User: Here are a target and a 65-residue minibinder designed against it. How does the starting design sit?

Target, from the RNA polymerase subunit sigma-70 of Pseudidiomarina: MTQLESNALPHTMMQQRYRMIAPYVAGAQVLATQFMRCPQRGKDMVQDALEKALRTQHFPLESKAKPWFLQVVRHRCLDELRLLQRHTDDSVLTELATQTHDSLPLVEQNLVQKALAKLSPEQRDLLVLREFNDCSYADIAAIVGIPEGTVMSRLHRARMAMRQALQQLGER

Starting binder: MDEELKEALRMFAEAKKNPAEVYLRYFNGDEKGQRLFIDVFEFLLQSDSGSAEDFLRWLKKKRRR

Modelled complex:
């Protein structure tokens, strides 16, 4: 009884969890790619988050699956960026620390990614959560850890900055 | 309506539903497709409820320059 239930429950539970998260994978990939400045590294971060989601003891209710999964992806990216900074020479580390989340060069050039790179790291974070992940202001506030009213005003500025960046790239 | 405008409308409709999927599709695409997505995304950033007609009107104005 116990062995059969244990094997069946983890497999069925993983399938149900995957179905709940799968709609959010594309948006998560955009989020991870803007953190890692590399589509392949972004893919790896999303894969790591998926593996965690399928195994965790603390999987959320379905109504909270999107903000929870995006937070897992976001945390994985931030942890990776911290790790990359720790393994760097002191001279390189000093230069990277002054650039916050912009420490990695762009690996591939996409026009939207070039436009996003003109924004601050916080602006990119908020914009991608809102525009590519359809997160509510409340969800964004919880994911990023800032007040909801602050999300609204900062997102407005991020949208303006992004429109300007896109216009500059479209002027040809 | 010319073919580029038709393509932009199709992309607009798709991006309203799932902008991340559209972005990822054009991530490694040619520059022409990426520039169309830029137009779509720029409009979506300024309009919470803009219709396909609003998008086309805006796009035609933008291109007269």
């Amino acid at each position: 009884m116990t062995q059969l239930e244990s094997n069946a429950l983890p497999h069925t539970m993983m399938q149900q969890r995957y179905r709940m998260i799968a709609p959010y994978v594309a948006g998560a990939q955009v989020l991870a790619t803007q953190f890692m400045r590399c589509p392949q590294r972004g893919k790896d971060m999303v894969q790591d988050a998926l593996e965690k989601a399928l195994r965790t003891q603390h999987f959320p209710l379905e109504s909270k699956a999107k903000p929870w999964f995006l937070q897992v992806v976001r945390h994985r990216c931030l942890d990776e960026l911290r790790l990359l900074q720790r393994h760097t020479d002191d001279s390189v580390l000093t230069e990277l620390a002054t650039q916050t989340h912009d420490s990695l060069p762009l690996v591939e050039q996409n026009l939207v990614q070039k436009a996003l790179a003109k924004l601050s790291p916080e602006q990119r974070d908020l914009l991608v959560l809102r525009e590519f992940n359809d997160c509510s202001y409340a969800d964004i506030a919880a994911i990023v850890g800032i007040p909801e009213g602050t999300v609204m005003s900062r997102l407005h500025r991020a949208r303006m900055a992004m429109r300007q960046a896109l216009q500059q790239l479209g002027e040809r | 309506m010319d073919e580029e405008l038709k393509e932009a409308l199709r992309m607009f409709a798709e991006a309203k539903k799932n902008p991340a999927e559209v972005y990822l599709r054009y991530f490694n695409g040619d520059e022409k497709g990426q520039r169309l997505f830029i137009d779509v995304f720029e409009f979506l950033l300024q309009s919470d409820s803009g219709s396909a007609e609003d998008f086309l009107r805006w796009l035609k104005k933008k291109r007269r320059r």

Reply: All structures and outcomes here are model predictions, not experimental measurements. The binder rests two helices on a mostly helical target surface. From helix 2, P19, A20, Y23 and L24 cover a patch that includes the target's A26, V30, V112 and F132. F27, in the following loop, reaches the target's T33, P39, N110 and Q113. Helix 3 lays F37, I38, F41 and L45 along the target's L111, V112, E131, F132, M162 and L166, while the binder's E42 and Q46 hydrogen-bond to the target's Q167 and R163, respectively.

User: What does E42L/D48E/F55Y do to the binder?

Reply: It is predicted to be very harmful, and the starting design remains the baseline. Leucine cannot make E42's hydrogen bond to the target's Q167, which may matter. D48, in a loop, and F55, in helix 4, have no steady target contacts to lose. The mutant has no reliable placement, and the blame cannot be assigned to one substitution.

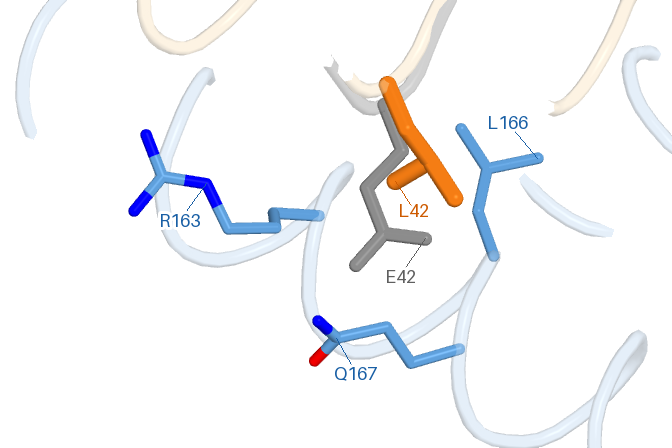
E42L near the target's R163, L166 and Q167, with the old side chain gray, the new one orange and target residues blue. Throughout, dashed lines are the polar contacts of just the one model drawn; the text follows the consensus of the predictions, so the two can differ.

User: And L45D, in helix 3?

Reply: This comes out far behind in the prediction. L45 lies against the target's E131, M162 and R163, whereas the aspartate mutant cannot be placed with confidence. Aspartate probably removes useful hydrophobic surface while bringing a negative charge close to the target's E131.

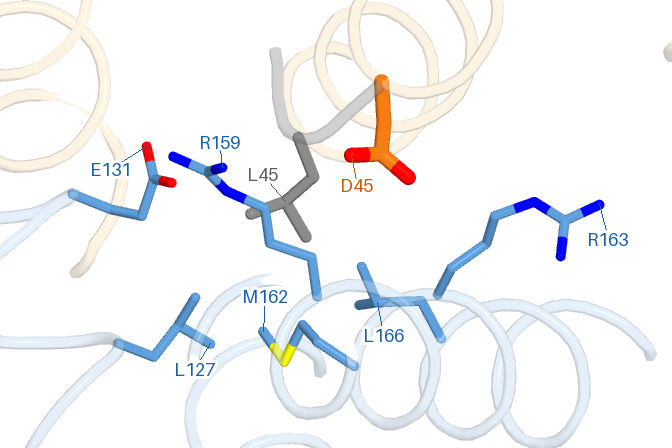
L45D with the target's E131, M162, R163 and their neighbors.

User: How about Y23Q/Q46V?

Reply: The pair is expected to reduce affinity sharply, and no dependable complex emerges. Glutamine removes the ring that spans the target's V30, N110, V112 and F132. Valine, in the loop after helix 3, cannot keep Q46's hydrogen bond to the target's R163. Either loss could contribute.

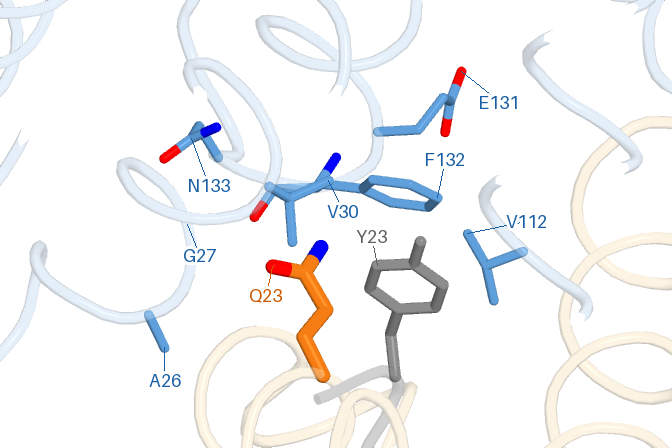
Y23Q among target residues including V30, V112 and F132.

User: What if Y23L is made alone?

Reply: That is predicted to be very harmful too, leaving the binding arrangement uncertain. Hydrophobicity alone evidently does not replace tyrosine here. Branched leucine may fit poorly where the flat ring meets the target's V30, V112 and F132, and it has no polar group to offer the target's N110.

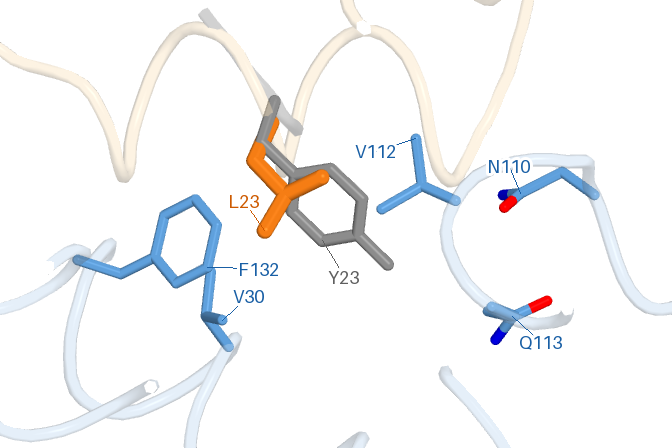
Y23L beside the target's V30, N110, V112 and F132.

User: What happens with E21G/L45K?

Reply: It falls far behind in the prediction, without a trustworthy pose. Glycine removes the side chain that touches the target's A26 and may loosen helix 2. Lysine could in principle pair with the target's E131, but it also puts a positive charge near the target's R163 where leucine provides nonpolar contact. Their effects cannot be separated.

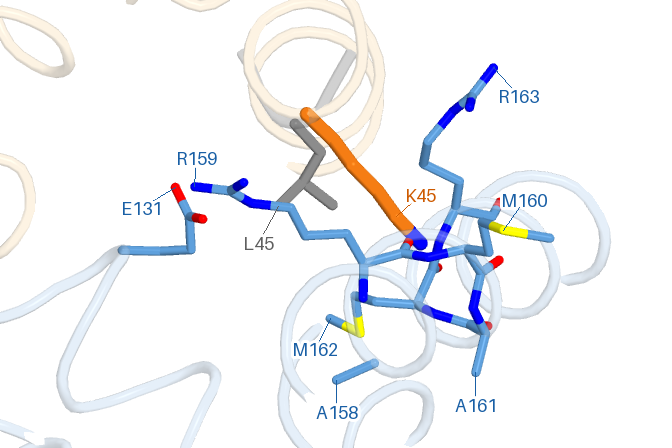
L45K, laid onto the earlier design's pose, near the target's E131, M162 and R163.

User: And F27Q, in the loop after helix 2?

Reply: F27Q is predicted to be helpful and becomes the baseline. Phenylalanine touches the target's T33, P39, N110 and Q113, with a backbone hydrogen bond to N110, while glutamine only grazes N110. The contacts do not explain the gain, though a polar side chain may suit this loop position.

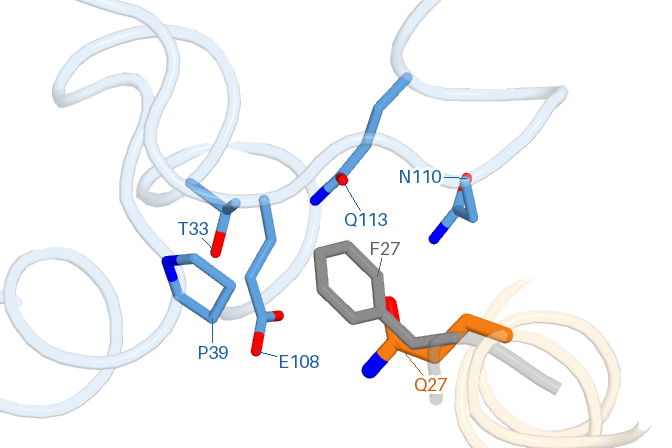
F27Q with the target's T33, P39, N110 and Q113.

User: What does N18P do on that background?

Reply: It is expected to hurt badly. N18, in the loop before helix 2, has no steady target contact, whereas proline meets the target's F132 and D134. The binder's P19 also gains contact with the target's E131, and its Q27 gains a backbone hydrogen bond to the target's N110. Added contacts cannot account for the setback, but consecutive prolines may strain the entry into the helix.

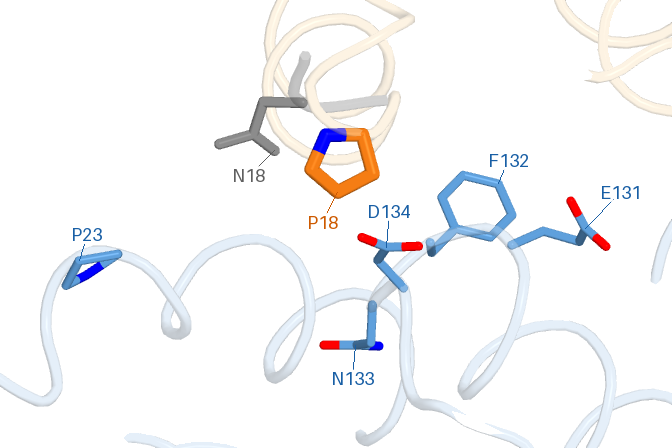
N18P near the target's E131, F132 and D134.

User: How does A20V/F41Y/E42Y fare?

Reply: It comes out far behind in the prediction, with no convincing placement. Valine adds bulk where A20 meets the target's A26 and F132. Y41 brings a hydroxyl toward a largely nonpolar patch containing the target's F132, M162 and L166, and Y42 replaces the hydrogen-bond partner of the target's Q167 with a large ring. Crowding is plausible, but no substitution is isolated.

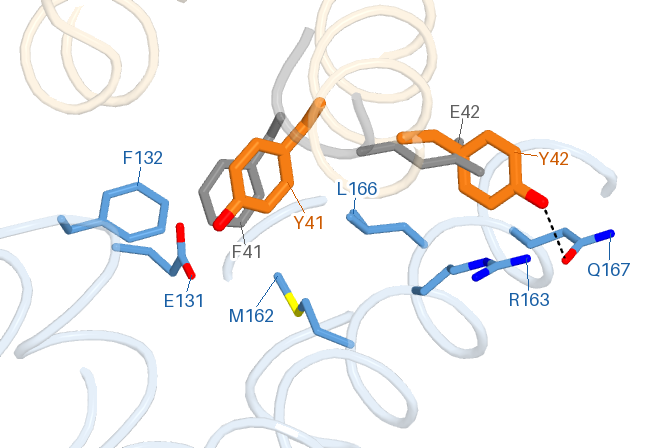
F41Y and E42Y with the target's F132, M162, L166 and Q167.

User: What about L45A?

Reply: The prediction is that it is very harmful. Alanine keeps contact with the target's E131 and gains a backbone hydrogen bond to R159, but loses M162 and R163. The binder's D48 forms salt bridges with the target's R130 and R159, while its E42 and Q46 lose their hydrogen bonds to the target. Since alanine adds no charge, this suggests that leucine's nonpolar bulk matters in itself.

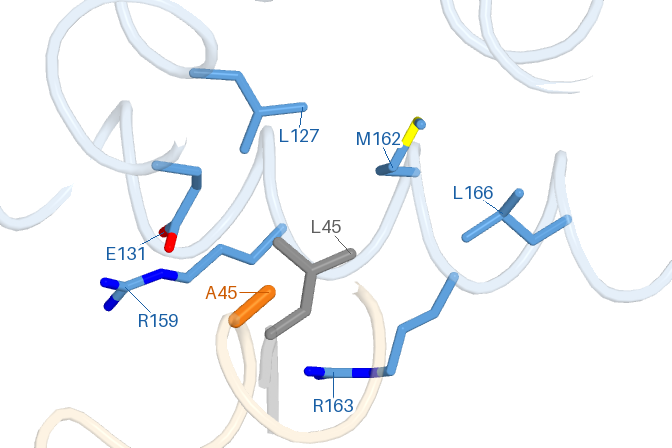
L45A beside the target's E131, R159, M162 and R163.

User: And I38A/F41L, both in helix 3?

Reply: Together they are expected to enhance affinity, and both join F27Q in the baseline. I38 touches the target's L111 and L166, whereas alanine just brushes L166. Leucine at 41 keeps the target's F132 and L166, trading E131 and M162 for V112. The binder's E42 gains contact with the target's L166, and its Q34 loses a hydrogen bond to the backbone of the target's L111. Smaller side chains may let the helix settle more comfortably, though the credit belongs to the pair.

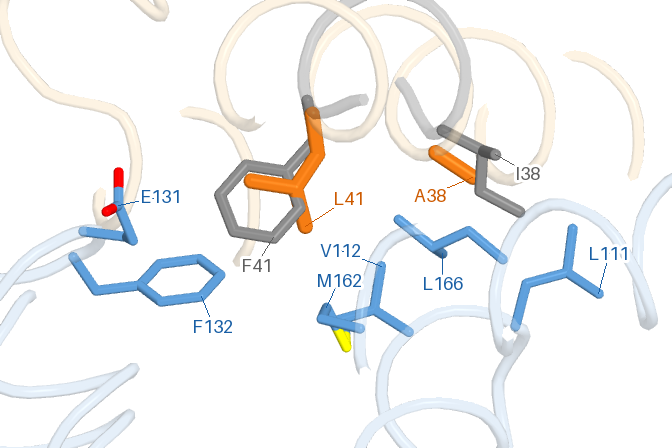
I38A and F41L with the target's L111, V112, F132 and L166.

User: What does E4D/S47P/S49A do?

Reply: This mutant comes out ahead in the prediction, so all three substitutions are carried forward. Position 4, in helix 1, and loop position 49 make no steady target contact before or after, and P47 adds only a light touch on the target's R163. The binder's A20 loses contact with the target's F132, while its Y23 and Q46 lose hydrogen bonds to the target's N110 and R163. Proline might steady the loop, but the contacts leave the gain unexplained.

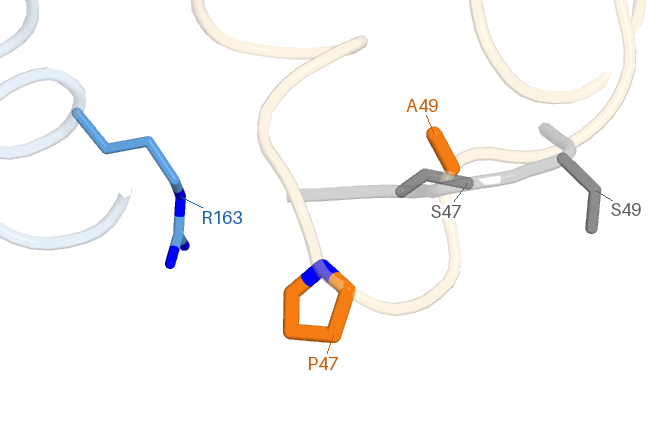
S47P and S49A near the target's R163, with the old binder laid onto the new pose.

User: How about E42F/L45H?

Reply: A large drop in affinity is expected, and the pose becomes unreliable. Phenylalanine puts a ring where E42 lies against the target's L166 and Q167. Histidine puts a polar ring where L45 meets the target's E131, M162 and R163. This fits a preference for leucine at 45, although E42F could also be responsible.

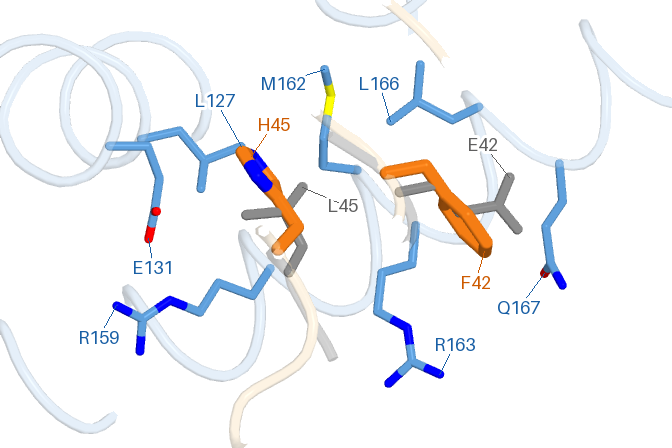
E42F and L45H near the target's E131, M162, R163, L166 and Q167.

User: And Q27K/A38I?

Reply: The combination is predicted to be harmful. In the current baseline, Q27 touches the target's P39 and makes a backbone hydrogen bond to N110; lysine simply rests against N110. Isoleucine at 38 adds the target's L166 to alanine's contact with L111, and the binder's Q34 and R35 regain hydrogen bonds to the target's backbone. However, the binder's L41 loses the target's L166. I38 may displace it, though the lysine could also carry the cost.

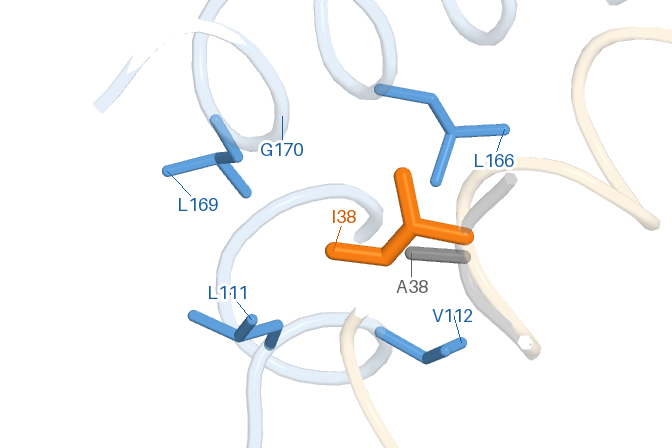
A38I with the target's L111, V112 and L166.

User: What comes of P19R/Y23N/Q27Y?

Reply: It is predicted to be harmless, with no clear gain, so the baseline stays. Like proline, R19 touches the target's F132, and it adds a salt bridge to E131 and a hydrogen bond to that residue's backbone. N23 keeps the target's V30 and F132 but loses V112. Y27 keeps glutamine's contacts, adds the target's T33 and Q113, and hydrogen-bonds to the backbone of E108. These gains may offset the smaller residue at 23, so tyrosine there is not indispensable in every setting.

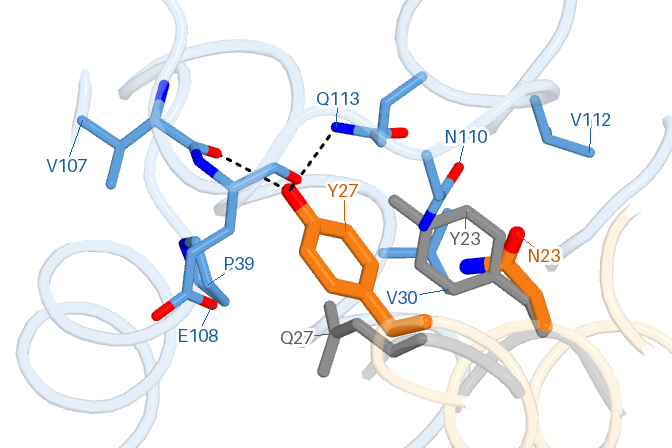
Y23N and Q27Y among target residues including V30, P39, E108 and N110.

User: What about E21W/A38Y?

Reply: That pair is expected to hurt considerably. W21 touches the target's A26, just as glutamate does. Y38 extends beyond the target's L111 to V112 and L166 and hydrogen-bonds to L111's backbone. The binder's A20 and Y23 regain contacts, but its F37 loses the target's F132 and its E42 loses the target's L166. The ring at 38 may push helix 3 out of position, though W21 cannot be cleared.

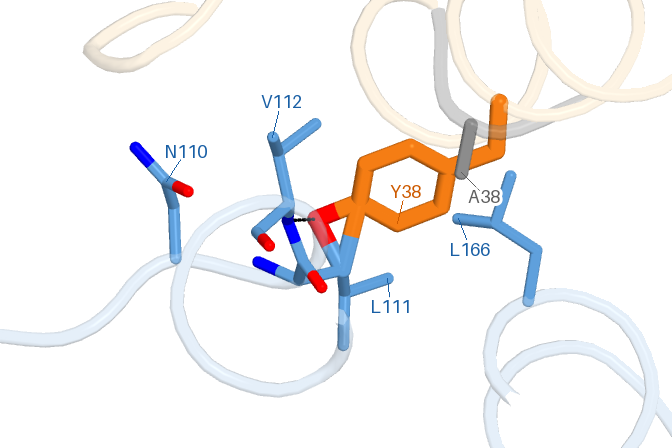
A38Y beside the target's N110, L111, V112 and L166.

User: And A38E alone?

Reply: It lands far behind in the prediction. Glutamate keeps contact with the target's L111 and adds a hydrogen bond to its backbone, and the binder's A20 regains the target's F132. Yet the binder's L41 loses F132 and its E42 loses the target's L166. Each larger residue put in place of A38 coincides with lost contacts elsewhere on helix 3, suggesting limited room. A charge among leucines may add to the penalty.

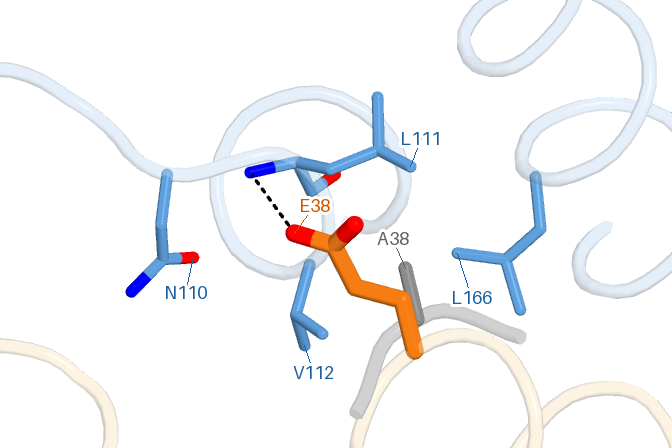
A38E with the target's N110, L111, V112 and L166.

User: What does D2S/R10E/F37Y do?

Reply: It is expected to leave affinity about the same, and it is not kept. Position 2, near the N terminus, and position 10, in helix 1, have no steady target contact in either form. Tyrosine at 37 keeps the target's V112 but loses F132, which appears tolerable in this combination.

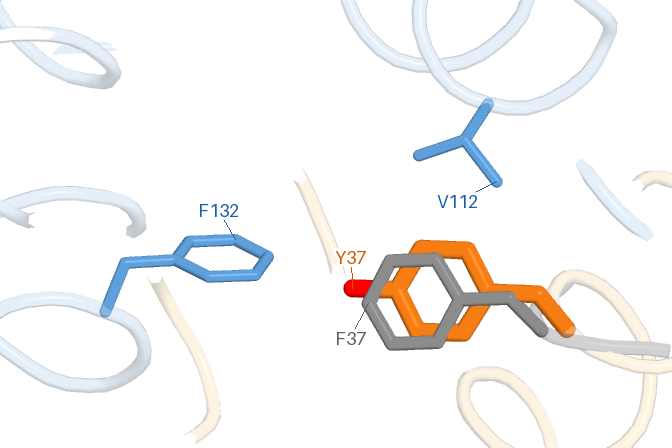
F37Y next to the target's V112 and F132.

User: Which design is best overall?

Reply: The one carrying E4D/F27Q/I38A/F41L/S47P/S49A, which comes out far ahead of the start in the prediction and has a confidently modelled interface.

Its sequence: MDEDLKEALRMFAEAKKNPAEVYLRYQNGDEKGQRLFADVLEFLLQPDAGSAEDFLRWLKKKRRR

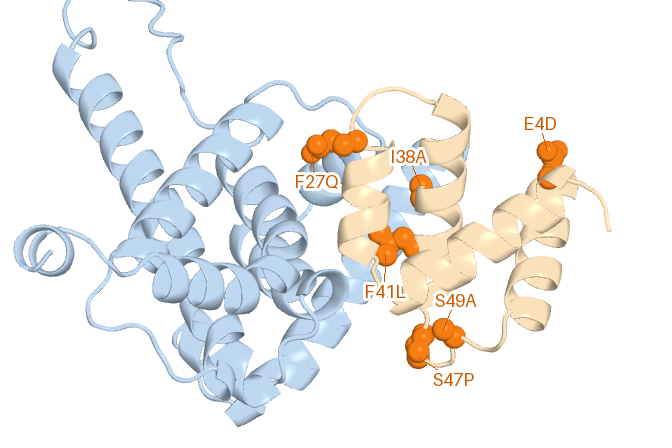
The whole final complex, with the target pale blue, the binder pale orange and side chains that differ from the start as orange spheres.

User: So what does this target want from a binder?

Reply: The predictions favor nonpolar coverage of the target's V112, F132, M162 and L166, supplied by the binder's Y23, F37, L41 and L45. Leucine at 45 has the clearest support, since every mutant replacing it falls far behind. Tyrosine is the safest choice at 23, where asparagine is tolerated alongside other substitutions, and either phenylalanine or tyrosine appears acceptable at 37.

They also favor a small alanine at 38, facing the target's L111, paired with leucine at 41. Glutamine suits position 27, and the loop after helix 3 does well with P47 and A49, though those two are tested only together with D4. Keeping E42 beside the target's L166 and Q167 is prudent, although it is never changed alone.

The predictions argue against proline at 18, leucine at 23, bulk or charge at 38, and small or charged residues at 45. Extra contacts are a poor guide on their own: several mutants gain hydrogen bonds or salt bridges and still fall behind, often while losing nonpolar contacts along helix 3.